# Side-chain replacements in a minibinder for an AraC family regulator

The target is an AraC family transcriptional regulator from Flavobacterium, possibly a single domain of it.

Target sequence: MFLRTEIFPRTILAGNSIKMSFADNRSFELWSGFMPKRKKLANVRRNDLFSLQTYPKGFDFSDATREFTKWAGAAVNPEAEIPEDFKSIEIPEGKYAVFLHVGSGQTAAITFGHIFNHWLPNSGFELDDRPHFEILGAKYKNNDPDSEEEIFIPIR

Starting binder: NESIDGENGIRGAARHNEDKQDSHAAVPLVLPSVRRLRREGKLSKKSVRKALEKLIKKFPQLKVVLQEETLQALIDVLVQ

Modelled complex:
């Protein structure tokens, strides 16, 4: 469900990253490594966690073997010291289309199908070359049909 | 230690196998076929299902997350 367009401020994400592809999904490995150590992050800006994807320029979304980078992390204050166990990435300021997904990952395809087959082509916007991400807030529930998360699609 | 999923209320963000990008990866992987079918005037629930079934044969992990109810709902979204 489309919620809004939003200018998302420049944000520093601290966490872990892993290279993966659609054919070799390593999300469980990524999150299993991040979650036990996340409490070492001081000065987090919000309690929400970020699931973020960076795609190389010219990434072929229709080729399941193409590698991209996935991040699991939290937003930190700009002045925060990042512990040695973590990496950081900048989310540049920019415009996003924000969508609500209600459900587990099993039904995520329905939401993404709506976004990319209907909403984006009819919106007058184009996909921008910035990170894609989901914000996992207080209503996120692991493997639960009542789970809620917000999907941020970079637009220009 | 592999996962601390399910610890009391602190985990909100852990990704399960069911919650992996495999589910939403079906969309970018099938979209070229859907767009081609639309251009050729062959877009239908039957033709989109066939395209998705071919994709699942190629990437069987998609079957785990594309159970029939989800598959039918995705077909309905893609034919619009």
């Amino acid at each position: 469900m489309f919620l809004r367009t939003e200018i998302f401020p420049r944000t520093i994400l601290a966490g872990n990253s892993i290279k993966m592809s659609f054919a070799d999904n390593r999300s469980f490995e990524l999150w299993s490594g991040f979650m036990p150590k996340r409490k070492k992050l001081a000065n987090v800006r919000r309690n929400d966690l970020f699931s973020l994807q960076t795609y190389p320029k010219g990434f072929d979304f229709s080729d399941a073997t193409r590698e991209f980078t996935k991040w699991a992390g939290a937003a930190v204050n700009p002045e925060a010291e990042i512990p040695e166990d973590f990496k950081s990435i900048e989310i540049p300021e920019g415009k996003y289309a924000v969508f609500l997904h209600v459900g587990s990952g099993q039904t995520a395809a329905i939401t993404f199908g709506h976004i990319f087959n209907h909403w984006l082509p009819n919106s007058g916007f184009e996909l921008d070359d910035r990170p894609h991400f989901e914000i996992l807030g207080a209503k996120y529930k692991n493997n639960d049909p009542d789970s809620e998360e917000e999907i941020f699609i970079p637009i220009r | 230690n592999e996962s601390i999923d399910g610890e009391n209320g602190i985990r909100g963000a852990a990704r399960h196998n069911e919650d992996k990008q495999d589910s939403h990866a079906a969309v970018p992987l099938v979209l070229p076929s859907v767009r081609r079918l639309r251009r050729e005037g062959k877009l239908s629930k039957k033709s989109v299902r066939k395209a998705l079934e071919k994709l699942i044969k190629k990437f069987p992990q998609l079957k785990v997350v594309l159970q029939e109810e989800t598959l039918q709902a995705l077909i309905d979204v893609l034919v619009q």

All structures and outcomes here are computed rather than measured, with each replacement judged by how a model rates the predicted interface.

## L29->Q

Replacing L29 in the binder's first helix with glutamine is predicted to weaken binding. Leucine rests against target F22 and F61. In a shifted pose, glutamine keeps F22, reaches F112 and F116, and hydrogen-bonds with F61 and N117 through backbone atoms. A polar amide is probably a poor substitute for leucine among these aromatic rings.

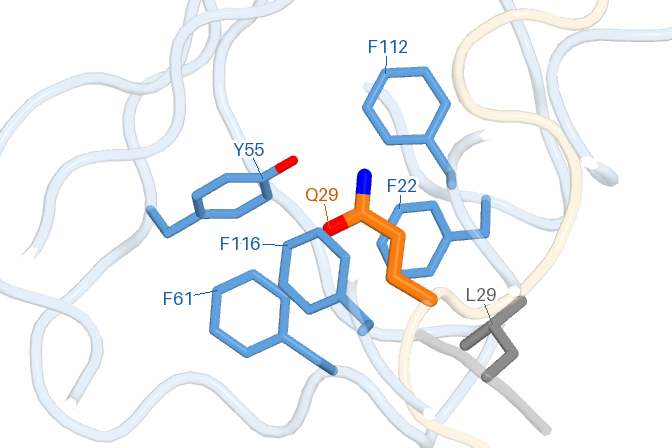
L29->Q near target F22, F61, F112 and F116, with the old binder overlaid on the new pose, the old side chain gray, the new one orange and target residues blue. Dashes in these pictures mark polar contacts in a single prediction; the discussion ignores those that don't recur across predictions.

## V65->L

With V65->L in the binder's third helix, the variant ranks lower than the parent. Valine only grazes target Q106, whereas leucine sits firmly against it. However, the binder moves and its P28 loses target F22, so the local gain may come at a cost elsewhere.

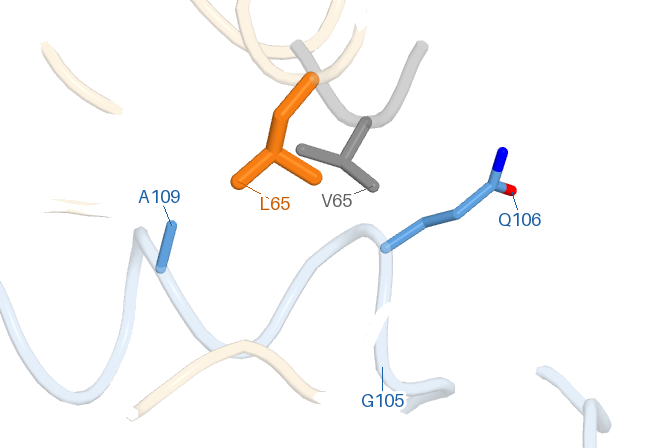
V65->L beside target G105, Q106 and A109.

## A14->L

A14->L, in the first helix, leaves predicted affinity about the same. Alanine brushes target N142, and leucine finds no lasting partner. The binder resettles, bringing its K20 to target L136 and its S23 to G105 and Q106, without net benefit.

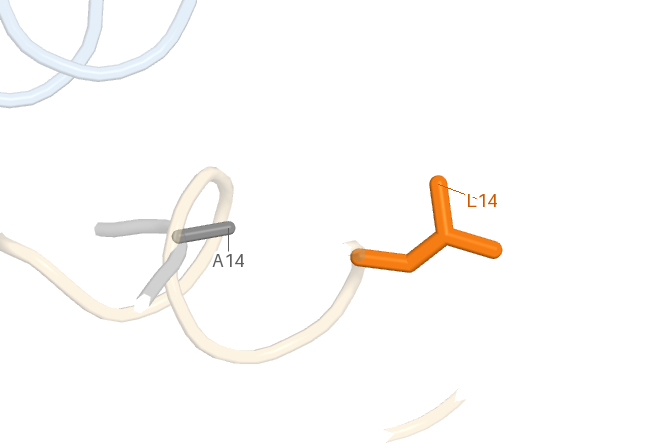
A14->L with the old binder overlaid on the new pose and no target residue close enough to draw.

## D5->S

The variant with D5->S, in the binder's opening loop, ranks level with the parent. Neither side chain holds on to the target. Although the pose changes, with binder R15 reaching target N142 and binder H16 meeting M35 and Y140, these contacts bring no advantage.

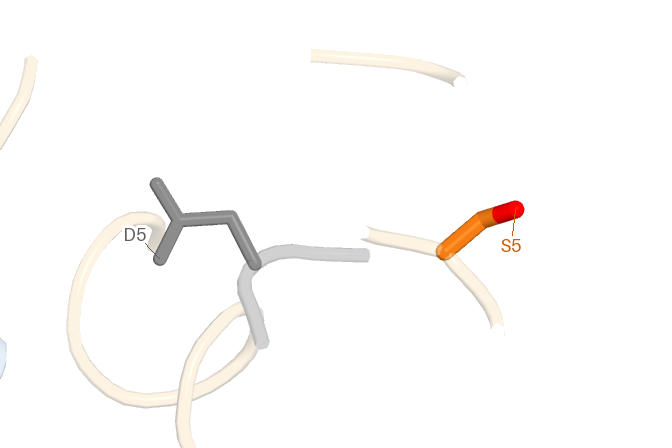
D5->S with the old binder overlaid on the new pose and no target residue within drawing range.

## S23->Q

S23->Q, in the first helix, is predicted to diminish binding. Serine lies lightly against target G105 and A108. Glutamine presses on both and hydrogen-bonds to the G105 backbone. The binder shifts, gaining a salt bridge from its K20 to target E149 but losing the contact between its V27 and target A109. The longer side chain may be too bulky so near the target's backbone.

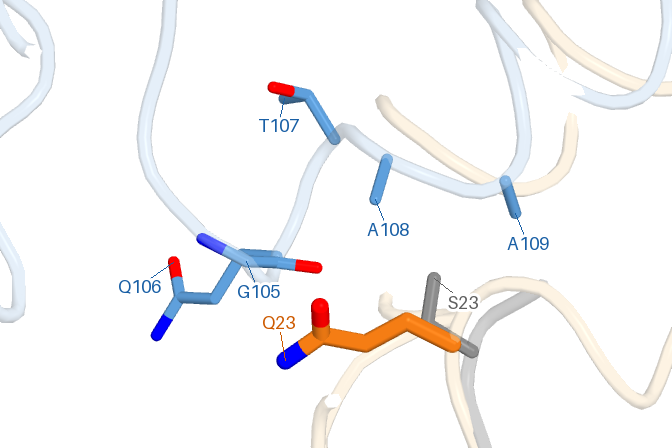
S23->Q alongside target G105, Q106, A108 and A109.

## L29->A

Predicted affinity is far lower with L29->A. Where leucine lies against target F22 and F61, alanine makes only glancing contact with F61 and S62. Taken with the glutamine variant, this suggests that the position needs both reach and hydrophobic character.

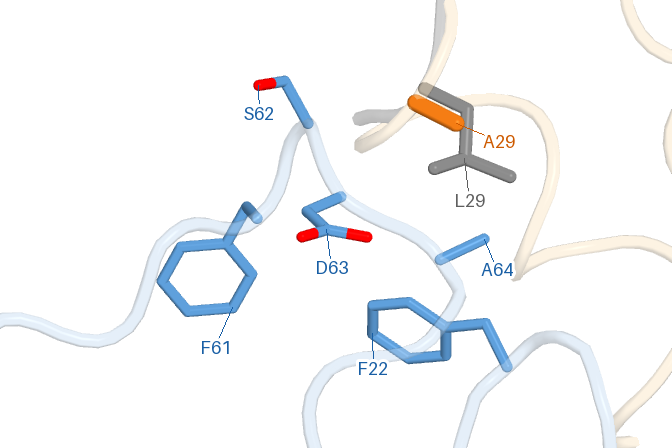
L29->A near target F22, F61 and S62.

## F59->L

Changing the binder's loop residue F59 to leucine gives a variant that ranks worse. Phenylalanine covers target A64, while leucine meets T65 instead. As the binder moves, its P28 and L74 gain target F116 and G113, but its V27 leaves A109. The broad ring may help seat the binder against this target loop.

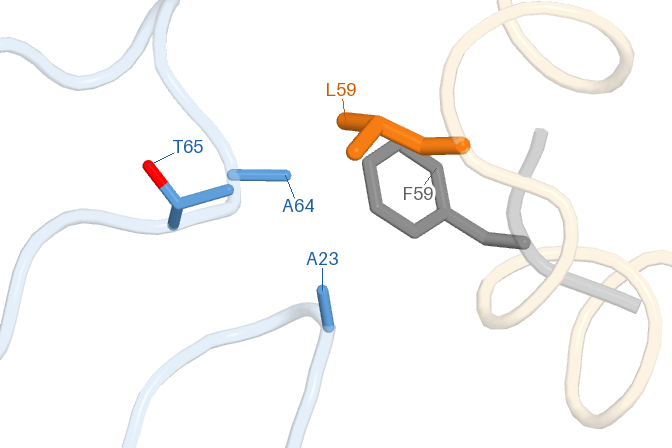
F59->L beside target A23, A64 and T65.

## H24->R

H24->R, in the first helix, is predicted to boost binding greatly. Histidine contacts target F112. Arginine keeps that contact and adds a salt bridge to E134, despite approaching the like charge of K70. In the new pose, binder D5 pairs with target R38, and binder S23 hydrogen-bonds to the backbone of G105 and Q106. A long, flexible side chain may suit a site where an aromatic ring borders polar groups, though this variant cannot separate shape from charge. It becomes the parent.

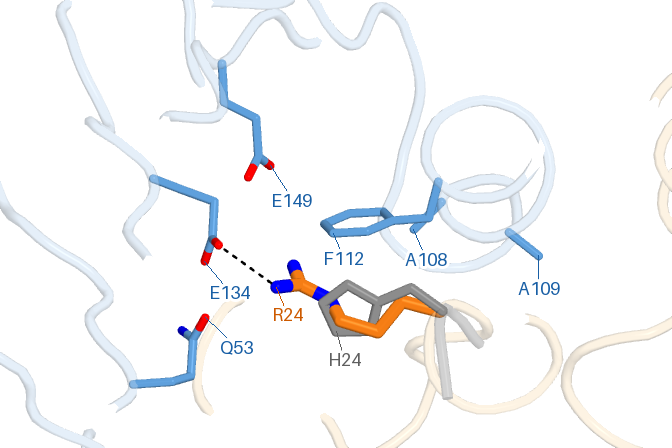
H24->R among target Q53, F112, E134 and E149.

## S23->A

Adding S23->A to the new parent produces a variant that ranks higher. Serine hydrogen-bonds to the target backbone at G105, Q106, A108 and A109, whereas alanine simply nestles against A108 and A109. The binder adjusts again: its G9 bonds to target N142 and its I10 meets M35 and P36, while its P32 and R38 release target S62 and N117. Removing the hydroxyl may let the helix settle more favorably. The parent now carries both R24 and A23.

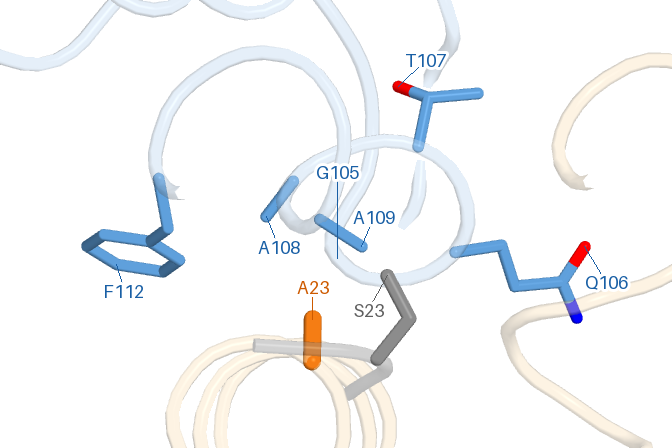
S23->A against target G105, Q106, A108 and A109.

## A23->G

A23->G makes little difference to predicted binding. Glycine gives up alanine's snug fit with target A108 and A109, only skimming A109 and F112. Binder A13 and H16 gain hydrogen bonds to target N142 and G105, while binder K20 loses F112. Since glycine does about as well, smallness probably matters more here than alanine's methyl group. A23 stays.

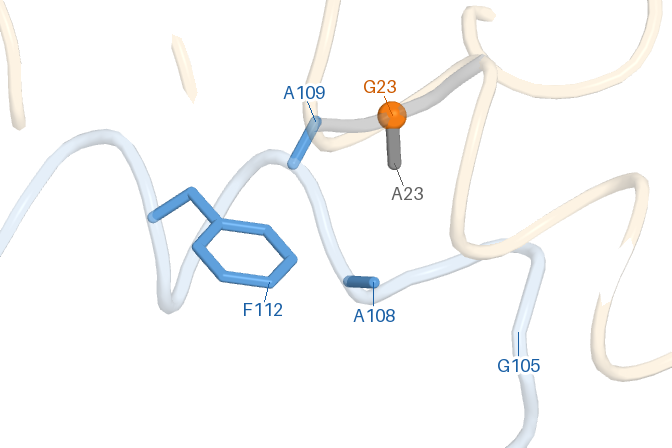
A23->G near target A108, A109 and F112.

## A13->G

With A13->G in the first helix, the ranking is essentially unchanged. Alanine touches target M35, while glycine makes faint contact with Y140 and N142. Binder I4 moves against M35, which may make up for the missing methyl group.

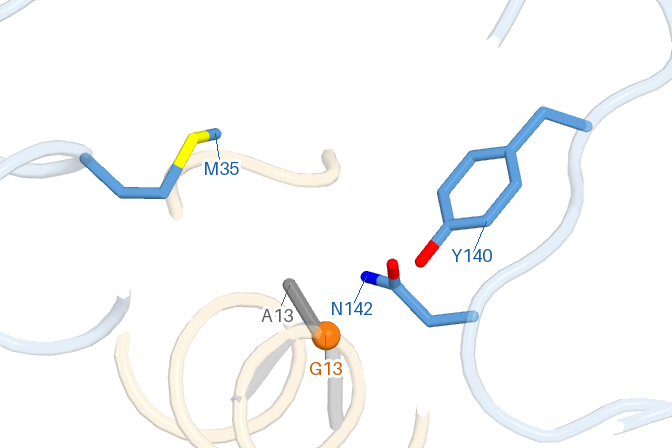
A13->G near target M35, Y140 and N142.

## D5->W

The D5->W variant ranks alongside the parent. Aspartate now forms a salt bridge with target R38. Tryptophan trades this for contact with M35, R38 and K39, and binder H16 gains a bond to the target's G105 backbone. Either the two interactions are comparable or this loop position contributes little.

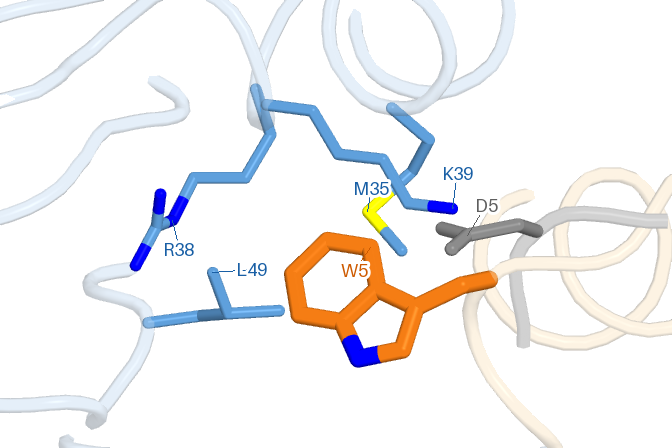
D5->W beside target M35, R38 and K39.

## R24->E

Reversing the charge with R24->E leaves predicted affinity roughly where it was. In this parent, arginine hydrogen-bonds to target Q53, leans on F112 and pairs with E134. Glutamate keeps the Q53 bond and F112 contact but faces E134 with a like charge. Binder G12 and H16 gain bonds to target N143, and binder K20 loses F112. Arginine's salt bridge therefore appears dispensable.

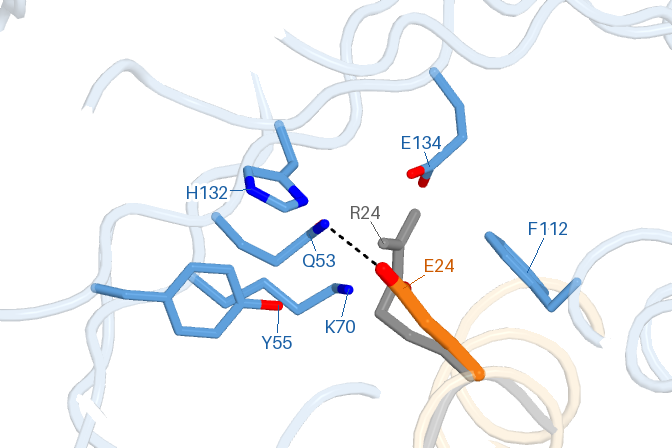
R24->E among target Q53, K70, F112 and E134.

## I4->E

I4->E, in the opening loop, has no appreciable effect on the ranking. Isoleucine only grazes target M35, R38 and N142, and glutamate makes no persistent contact, so there seems to be little to lose.

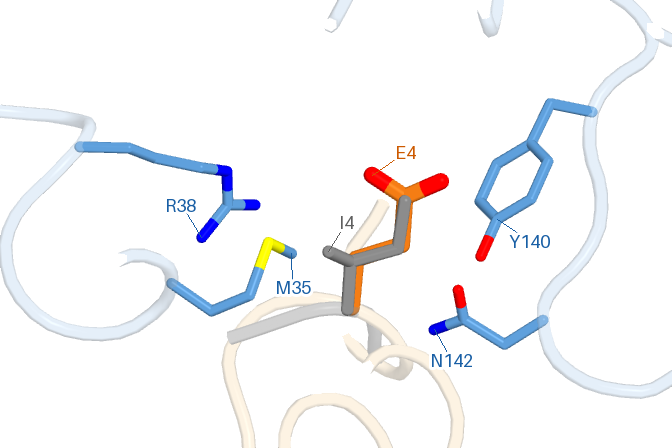
I4->E near target M35, R38 and N142.

## R24->Q

Predicted binding holds steady with R24->Q. Glutamine lacks arginine's salt bridge to target E134 but retains the Q53 hydrogen bond and F112 contact. Binder H16 gains a bond to target G105 as binder K20 leaves F112. Positive, negative and neutral side chains thus fare alike, suggesting that flexible reach and a polar tip are what count. R24 is retained.

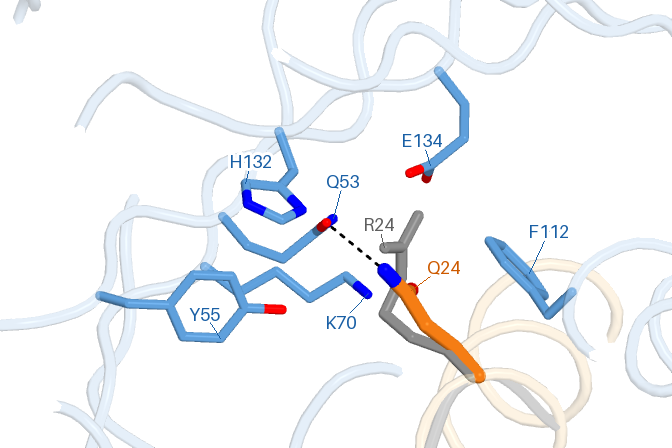
R24->Q among target Q53, K70, F112 and E134.

## L78->F

L78->F, in the binder's fourth helix, ranks about equal to the parent. Both side chains lie against target N117, although leucine's backbone-mediated hydrogen bond to it disappears. The larger ring finds no new partner.

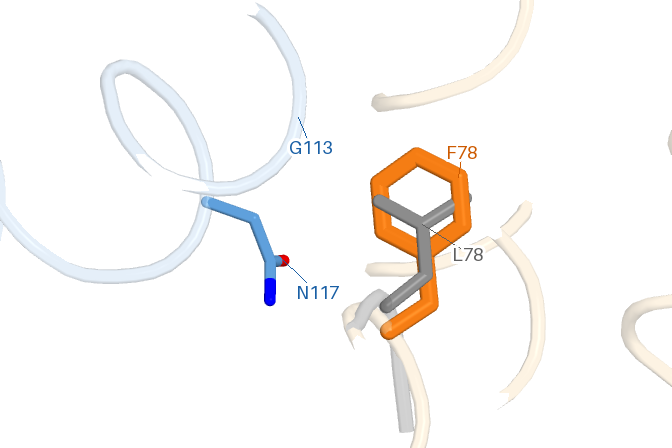
L78->F beside target G113 and N117.

## R35->Y

R35->Y, in the first helix, neither raises nor lowers predicted affinity noticeably. Arginine skims target F116, and tyrosine skims F116 and N117, so the position seems peripheral. Binder I4, H16 and P32 gain contacts with target M35, G105 and S62, respectively, with no overall benefit.

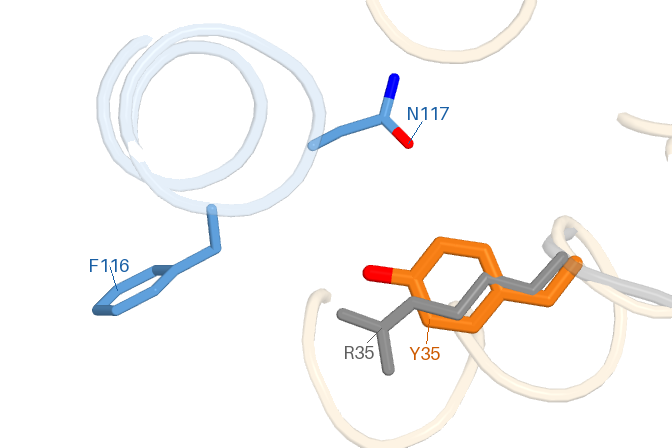
R35->Y near target F116 and N117.

## The best design and what the target favors

The best design combines H24->R and S23->A. It ranks far better than the start, and its interface is predicted with confidence.

Final binder: NESIDGENGIRGAARHNEDKQDARAAVPLVLPSVRRLRREGKLSKKSVRKALEKLIKKFPQLKVVLQEETLQALIDVLVQ

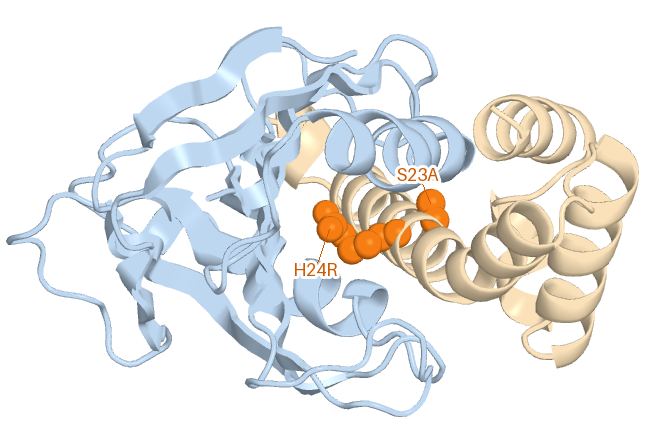
The final complex, with the target pale blue, the binder pale orange and side chains that differ from the start as orange spheres.

The predictions favor an interface carried mainly by the binder's first helix. Position 23 does best with a very small residue, alanine or glycine, against the target helix at A108 and A109. Position 24 favors a flexible polar side chain that lies along target F112 and reaches Q53. Arginine far outranks histidine there, and once A23 is present, glutamate and glutamine serve about equally well.

Hydrophobic bulk is favored at binder L29 and F59, which in the final model meet target F22, S62 and A64, and target A23 and A64, respectively. Binder V27, P28 and L31 add nonpolar contacts, and the fourth helix lies along target A109 to N117, though of these residues only L78 was varied. Binder positions 4, 5, 13, 35 and 78 tolerate the replacements tried, as does 14 in the starting design.

The replacements to avoid, judged on the starting design, are alanine or glutamine at 29, leucine at 59 or 65, and glutamine at 23. Extra hydrogen bonds or salt bridges do not by themselves raise predicted affinity, which seems to depend more on side chains whose size lets the main helix sit well on the target.